Side-chain changes in an antibody Fv against a DUF2283 protein

The target was a bacterial DUF2283 domain-containing protein: MKITVDKETDTLYFRLDENKIVESEEVRPGVIFDYDENDAVIGVEFLNVSSRTTKEDLSNMQFESA

The starting Fv, numbered sequentially along each chain, was: VH: EVQLVQSGAEVKKPGESLKISCKGSGYTKDNYRIGWVRQMPGKGLEWMGIIITLYGQTRYSPSFQGQVTISADKSITTAYLQWSSLKASDTAMYYCARRDPGFTIGYEHWGQGTLVTVSS VL: DIVMTQTPLSSPVTLGQPASISCRSSQSLVDINGINRLYWLQQRPGQPPRLLIYEGSKRLSGVPDRFSGSGAGTDFTLKISRVEAEDVGVYYCMQNAQFPPTFGGGTKVEIK

In silico complex, binder last:
Amino acid sequence: MKITVDKETDTLYFRLDENKIVESEEVRPGVIFDYDENDAVIGVEFLNVSSRTTKEDLSNMQFESA
Amino acid sequence: EVQLVQSGAEVKKPGESLKISCKGSGYTKDNYRIGWVRQMPGKGLEWMGIIITLYGQTRYSPSFQGQVTISADKSITTAYLQWSSLKASDTAMYYCARRDPGFTIGYEHWGQGTLVTVSS
Amino acid sequence: DIVMTQTPLSSPVTLGQPASISCRSSQSLVDINGINRLYWLQQRPGQPPRLLIYEGSKRLSGVPDRFSGSGAGTDFTLKISRVEAEDVGVYYCMQNAQFPPTFGGGTKVEIK
Repeated sequence: MKITVDKETDTLYFRLDENKIVESEEVRPGVIFDYDENDAVIGVEFLNVSSRTTKEDLSNMQFESA
Repeated sequence: EVQLVQSGAEVKKPGESLKISCKGSGYTKDNYRIGWVRQMPGKGLEWMGIIITLYGQTRYSPSFQGQVTISADKSITTAYLQWSSLKASDTAMYYCARRDPGFTIGYEHWGQGTLVTVSS
Repeated sequence: DIVMTQTPLSSPVTLGQPASISCRSSQSLVDINGINRLYWLQQRPGQPPRLLIYEGSKRLSGVPDRFSGSGAGTDFTLKISRVEAEDVGVYYCMQNAQFPPTFGGGTKVEIK
């Protein structure tokens, strides 16, 4: 899983795998899902990320697994 | 294969409006961006702005904010760059380029360019 | 804005000899993922820009291996190990680490 902050478009992007994206959909305002050929979600994008959180929170992401 | 085909050269007078296009082919209805780059005669490249075509959201370089409008029609995979009132200083070559989300590579696909000449 | 300074402005070279192009940024181009967000583009005469190198050092598929990128942070170099006639053109660095993206002023490579 790859997580990126794109300052050019002010977006936060979660790439779940490296399969080819064949279709995309805005599922809620400012939230885009990317799908592979099997209709699985392989990418999630949040628009306007600077209005949703702070620079410090974007720089200090925490990952926990149970 | 991804291709970007831009509209043809334009010769205009100051004060006229203009809308140029960048039509994509060889890709599906996926999440992508189209950026615009200006090259004035004999000069380097200048980044103008970008649109997330699926959503329609734009961001502009401060130098171009309020000077141009970037838009898209996702149903025909086309992005646009437009002026409401051209100036002689708008004489330049204009390129479009495609980016994917998340910096996969970015900027690997470019249109052939549209020459805009503004002369009185 | 991040200022991108390229040197030299012009690089006349003999066929088969190396060329080296420098790009210096006013701020670090390392993003939050630790990636150098620097591109190298080639513009042959009369053609649109063409991507050669991304992430400072990664060569795009189909770009000859005589092109190499190196450097990190604020100082980057594009090298052409043996210049061929088709390499004539203007080379630009571009950063996408900070908004807005910015280009260097360009380096013209030409054959003596």

All structures and effects on binding described here were computed, and none was measured.

The first design carried heavy-chain Ile52Val, and its predicted affinity was about that of the starting Fv, which remained the reference. In CDR-H2, isoleucine had rested against target Thr9. The smaller valine kept that contact and also met target Leu47, suggesting that either branched hydrophobic side chain could fill the space.

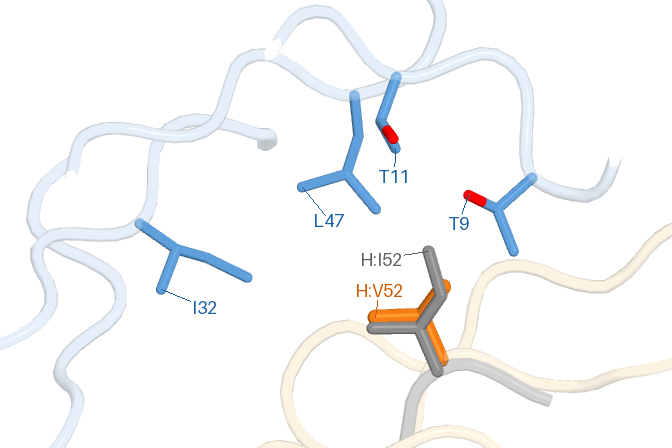
Heavy-chain Ile52Val, with the old side chain in gray, the new one in orange, and target Thr9, Thr11, Ile32 and Leu47 in blue. Throughout, dashed lines are the polar contacts of just the one model drawn; the discussion ignores those that don't recur across predictions.

Heavy-chain Leu54Ser/Gly102His/Phe103Lys left predicted affinity essentially unchanged and was not kept. In CDR-H2, serine gave up the leucine's contacts with target Ser24, Glu25 and Ile32. In CDR-H3, histidine lay against target Tyr13 and hydrogen-bonded to Glu45, while lysine lost the phenylalanine's contact with target Asp6. Gains and losses may have cancelled.

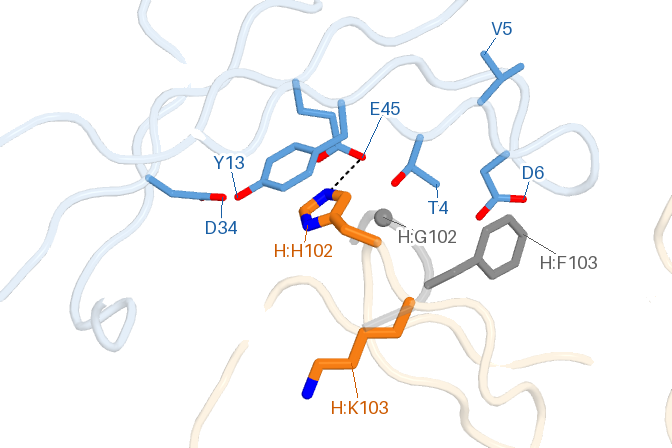
Heavy-chain Gly102His/Phe103Lys near target Asp6, Tyr13 and Glu45.

With heavy-chain Ile52Leu/Arg59Lys/Arg99Ser, predicted affinity decreased. The complex could not be modelled reliably, so the new contacts were unknown. In the reference, heavy-chain Arg59 had bonded to the backbone of target Lys7, and heavy-chain Arg99 had formed salt bridges with target Asp6 and Glu8. Removing a positive charge beside these acids was a plausible cost, but was not tested alone.

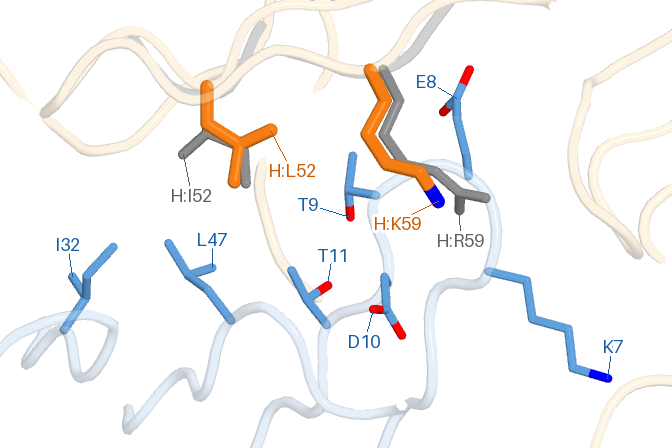
Heavy-chain Ile52Leu/Arg59Lys near target Lys7, Thr9, Asp10 and Leu47.

Light-chain Pro101Thr, in CDR-L3, increased predicted affinity and became the reference. Proline had only leaned against target Glu8, whereas threonine hydrogen-bonded to it. A carboxylate enclosed in an interface needs donors to replace the water it loses, which probably explained the value of the hydroxyl.

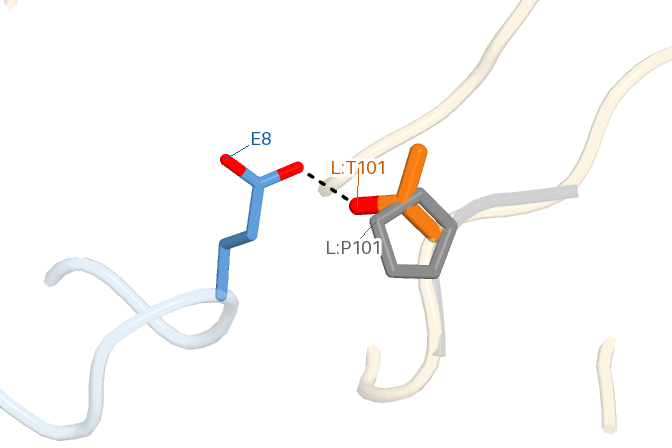
Light-chain Pro101Thr beside target Glu8.

Predicted affinity decreased with light-chain Thr101Ile, so threonine stayed. Isoleucine still touched target Glu8 but could not hydrogen-bond to it, and a new bond from light-chain Asn96 to that glutamate apparently did not compensate. Threonine had now outranked both proline and isoleucine, pointing to its hydroxyl more than its branched shape.

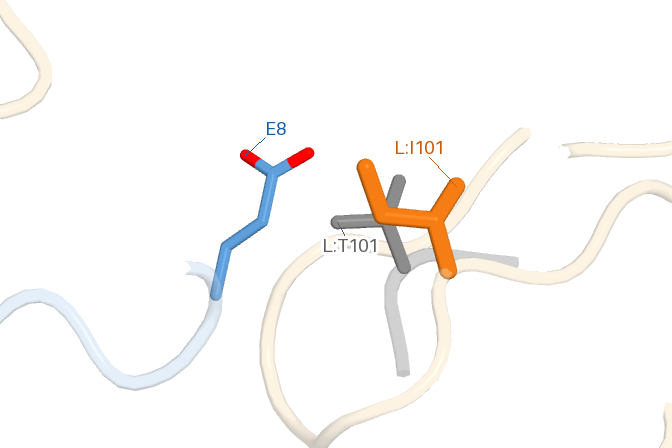
Light-chain Thr101Ile beside target Glu8.

The next design joined heavy-chain Lys29Phe/Phe103Val to light-chain Asn33Leu, and predicted affinity decreased. The new CDR-H1 phenylalanine found no lasting partner, and valine touched target Asp6 where its predecessor had touched Thr4. In CDR-L1, leucine lost the asparagine's hydrogen bond to the backbone of target Ile3. Heavy-chain Asn31 also lost its bonds to target Asp34 and Glu45. These polar losses may have mattered, though no single change could be blamed.

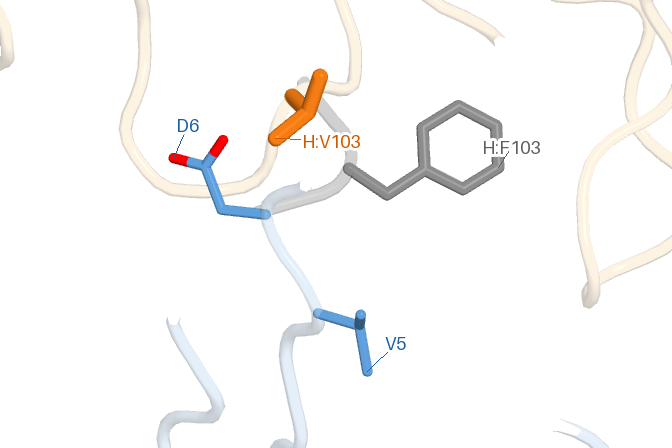
Heavy-chain Phe103Val near target Val5 and Asp6, with the old binder laid onto the new pose.

Heavy-chain Phe103Ser brought an increase in predicted affinity and was carried forward. The ring had lain against target Thr4, while serine made no persistent contact, so the contacts did not explain the gain. Perhaps a small polar residue was easier to accommodate in this part of CDR-H3.

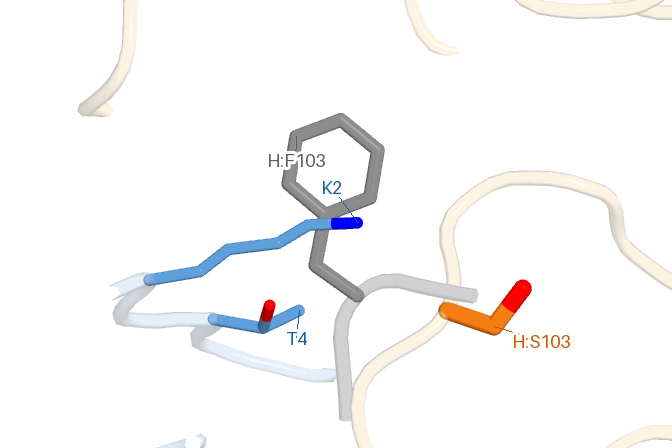
Heavy-chain Phe103Ser near target Lys2 and Thr4.

Against this new reference, heavy-chain Tyr107His in CDR-H3 decreased predicted affinity. Histidine preserved a hydrogen bond to target Glu8 but lacked the tyrosine's packing against it. Heavy-chain Trp47 also lost its bond to that glutamate, as did heavy-chain Arg59 to its backbone. The larger ring seemed to help hold the glutamate among its partners.

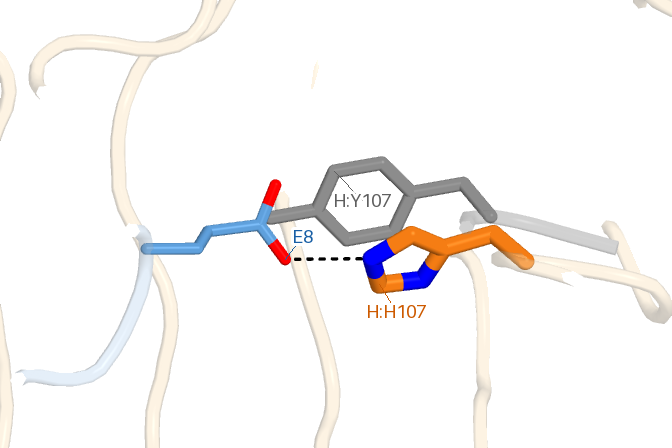
Heavy-chain Tyr107His beside target Glu8.

Combining heavy-chain Tyr55Asn with light-chain Asn33Phe/Ala97Glu increased predicted affinity greatly, and all three changes entered the reference. In CDR-H2, asparagine traded the tyrosine's contact with target Leu47 for a hydrogen bond to Glu26. In CDR-L1, phenylalanine gave up the bond to the backbone of target Ile3 and spread across target Ile3, Thr4, Val5 and Met61, a largely nonpolar patch suited to a ring. In CDR-L3, glutamate formed a salt bridge with target Lys7, which alanine had scarcely reached. The design did not separate their contributions.

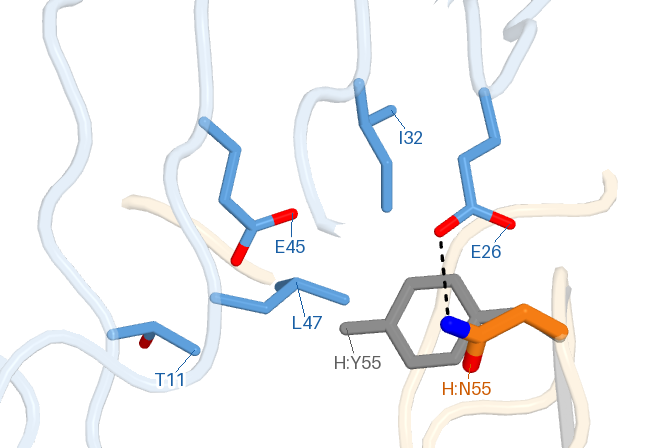
Heavy-chain Tyr55Asn near target Glu26, Ile32 and Leu47.

Heavy-chain Thr104Asp made little difference to predicted affinity, and the reference stood. This CDR-H3 threonine had only grazed target Thr4, whereas aspartate formed a salt bridge with target Lys2. Meanwhile light-chain Arg37 lost its bond to the backbone of target Val5. That loss, or the cost of stripping water from the charges, may have offset the new pair.

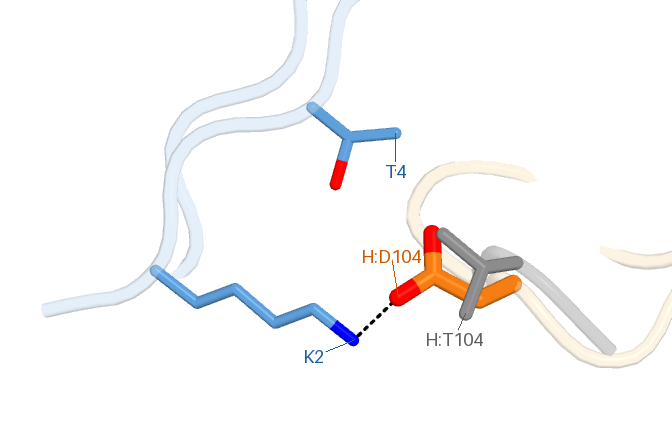
Heavy-chain Thr104Asp near target Lys2 and Thr4.

A decrease in predicted affinity followed heavy-chain Asn55His/Arg59Lys with light-chain Glu97Thr. Histidine kept the hydrogen bond to target Glu26, but threonine lost the salt bridge to target Lys7. Lysine merely brushed the loop where arginine had bonded to the backbone of target Lys7 and Glu8 and lain against Thr9 and Asp10. Reduced contact with this loop was a possible cause.

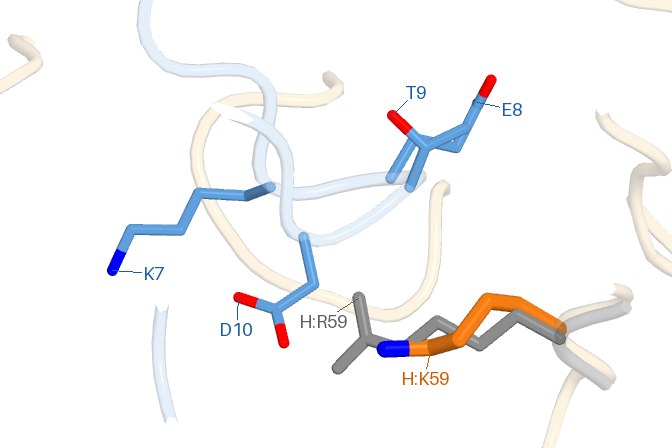
Heavy-chain Arg59Lys beside target Lys7, Glu8, Thr9 and Asp10.

Heavy-chain Ile52Lys decreased predicted affinity. Lysine still reached target Leu47 but lost the contact with Thr9, although heavy-chain Arg33 picked up contacts with that threonine. Since valine had been tolerated earlier, the site probably preferred a compact hydrophobic group to a long, charged one.

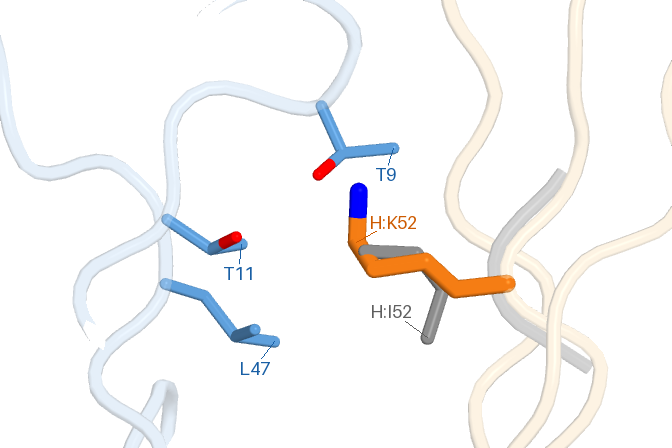
Heavy-chain Ile52Lys near target Thr9, Thr11 and Leu47.

When heavy-chain Lys29Tyr/Arg99Ser was paired with light-chain Phe33Asn, predicted affinity decreased. Tyrosine touched target Ile21, as lysine had. Serine lost the salt bridges to target Asp6 and Glu8, and asparagine recovered its bond to the backbone of target Ile3 at the price of the ring's broad packing. Either loss could have been responsible.

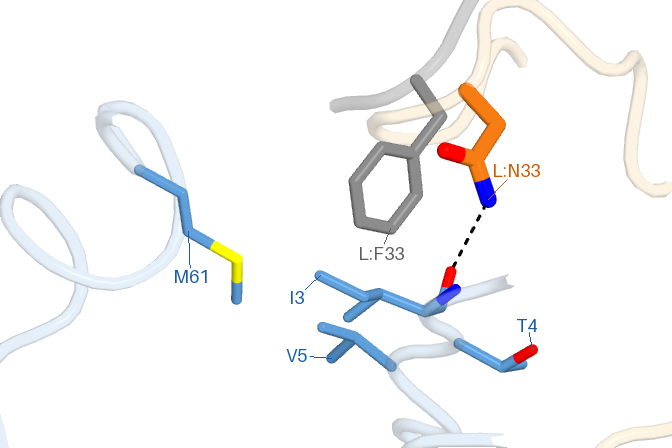
Light-chain Phe33Asn near target Ile3, Thr4, Val5 and Met61.

For heavy-chain Pro101Met, predicted affinity decreased. Methionine kept the proline's contact with target Tyr13 and added Glu45, but CDR-H1 lost contacts with target Ile21, Ile32 and Asp34. Proline may have held CDR-H3 in a useful shape, or the longer side chain may have displaced its neighbours.

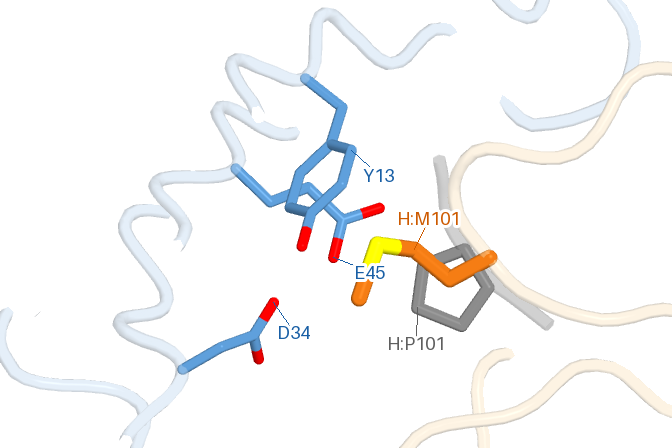
Heavy-chain Pro101Met near target Tyr13, Asp34 and Glu45.

Predicted affinity held about level with heavy-chain Arg59His, and arginine was retained. Histidine replaced the wider contacts along target Lys7 to Asp10 with packing against Thr9 and a bond to its backbone. Unlike lysine in the earlier combination, it still engaged the loop's backbone, which may have been enough.

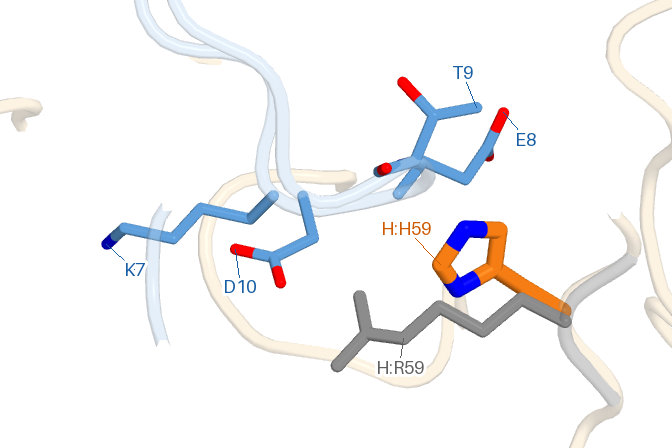
Heavy-chain Arg59His beside target Lys7, Glu8, Thr9 and Asp10.

Light-chain Glu97Lys left predicted affinity about the same and was not adopted. Reversing the charge removed the salt bridge with target Lys7, while heavy-chain Asp30 gained a bond to the backbone of target Ser24. The bridge thus appeared dispensable, suggesting that the earlier large gain owed more to heavy-chain Tyr55Asn, light-chain Asn33Phe or both.

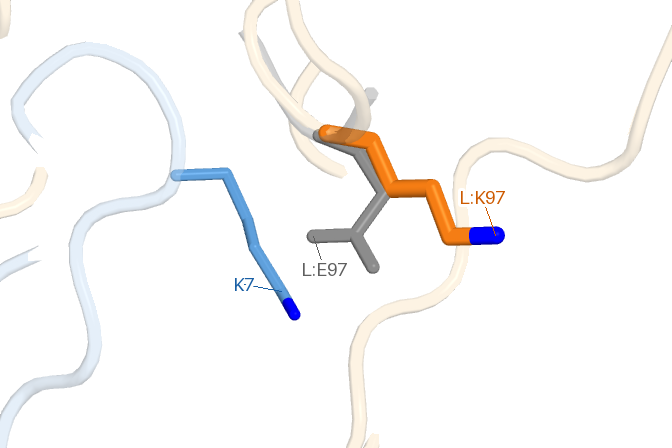
Light-chain Glu97Lys beside target Lys7.

The best design overall carried heavy-chain Tyr55Asn/Phe103Ser and light-chain Asn33Phe/Ala97Glu/Pro101Thr. Its interface was modelled with confidence, and its predicted affinity was far above that of the start. Its sequence was: VH: EVQLVQSGAEVKKPGESLKISCKGSGYTKDNYRIGWVRQMPGKGLEWMGIIITLNGQTRYSPSFQGQVTISADKSITTAYLQWSSLKASDTAMYYCARRDPGSTIGYEHWGQGTLVTVSS VL: DIVMTQTPLSSPVTLGQPASISCRSSQSLVDIFGINRLYWLQQRPGQPPRLLIYEGSKRLSGVPDRFSGSGAGTDFTLKISRVEAEDVGVYYCMQNEQFPTTFGGGTKVEIK

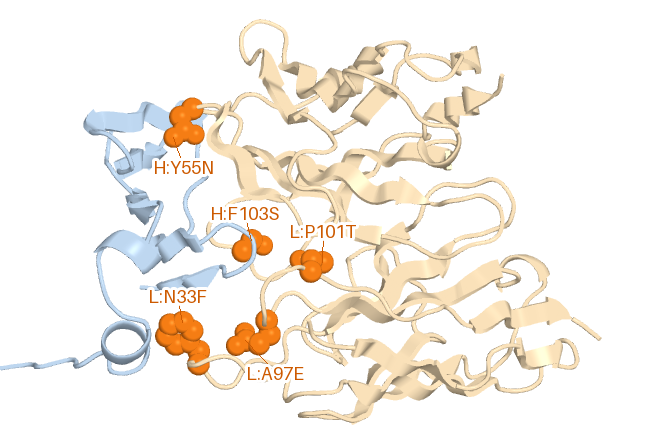
The whole final complex, with the target in pale blue, the binder in pale orange and the side chains that differ from the start as orange spheres.

The predictions favored a binder that surrounded target Glu8 with donors and aromatic rings: light-chain Thr101, heavy-chain Tyr107 and Trp47, and the positive charge of heavy-chain Arg99, which also reached target Asp6. Along the same loop, they favored a compact hydrophobic residue at heavy-chain 52 and a backbone-bonding arginine or histidine at heavy-chain 59. Elsewhere, the preferred combination placed light-chain Phe33 on the patch around target Val5 and heavy-chain Asn55 at target Glu26, with proline at heavy-chain 101 and a small serine at heavy-chain 103.

The predictions argued against removing partners of target Glu8, or placing lysine at heavy-chain 52 or methionine at heavy-chain 101. Extra salt bridges to target Lys2 or Lys7 offered no clear predicted benefit.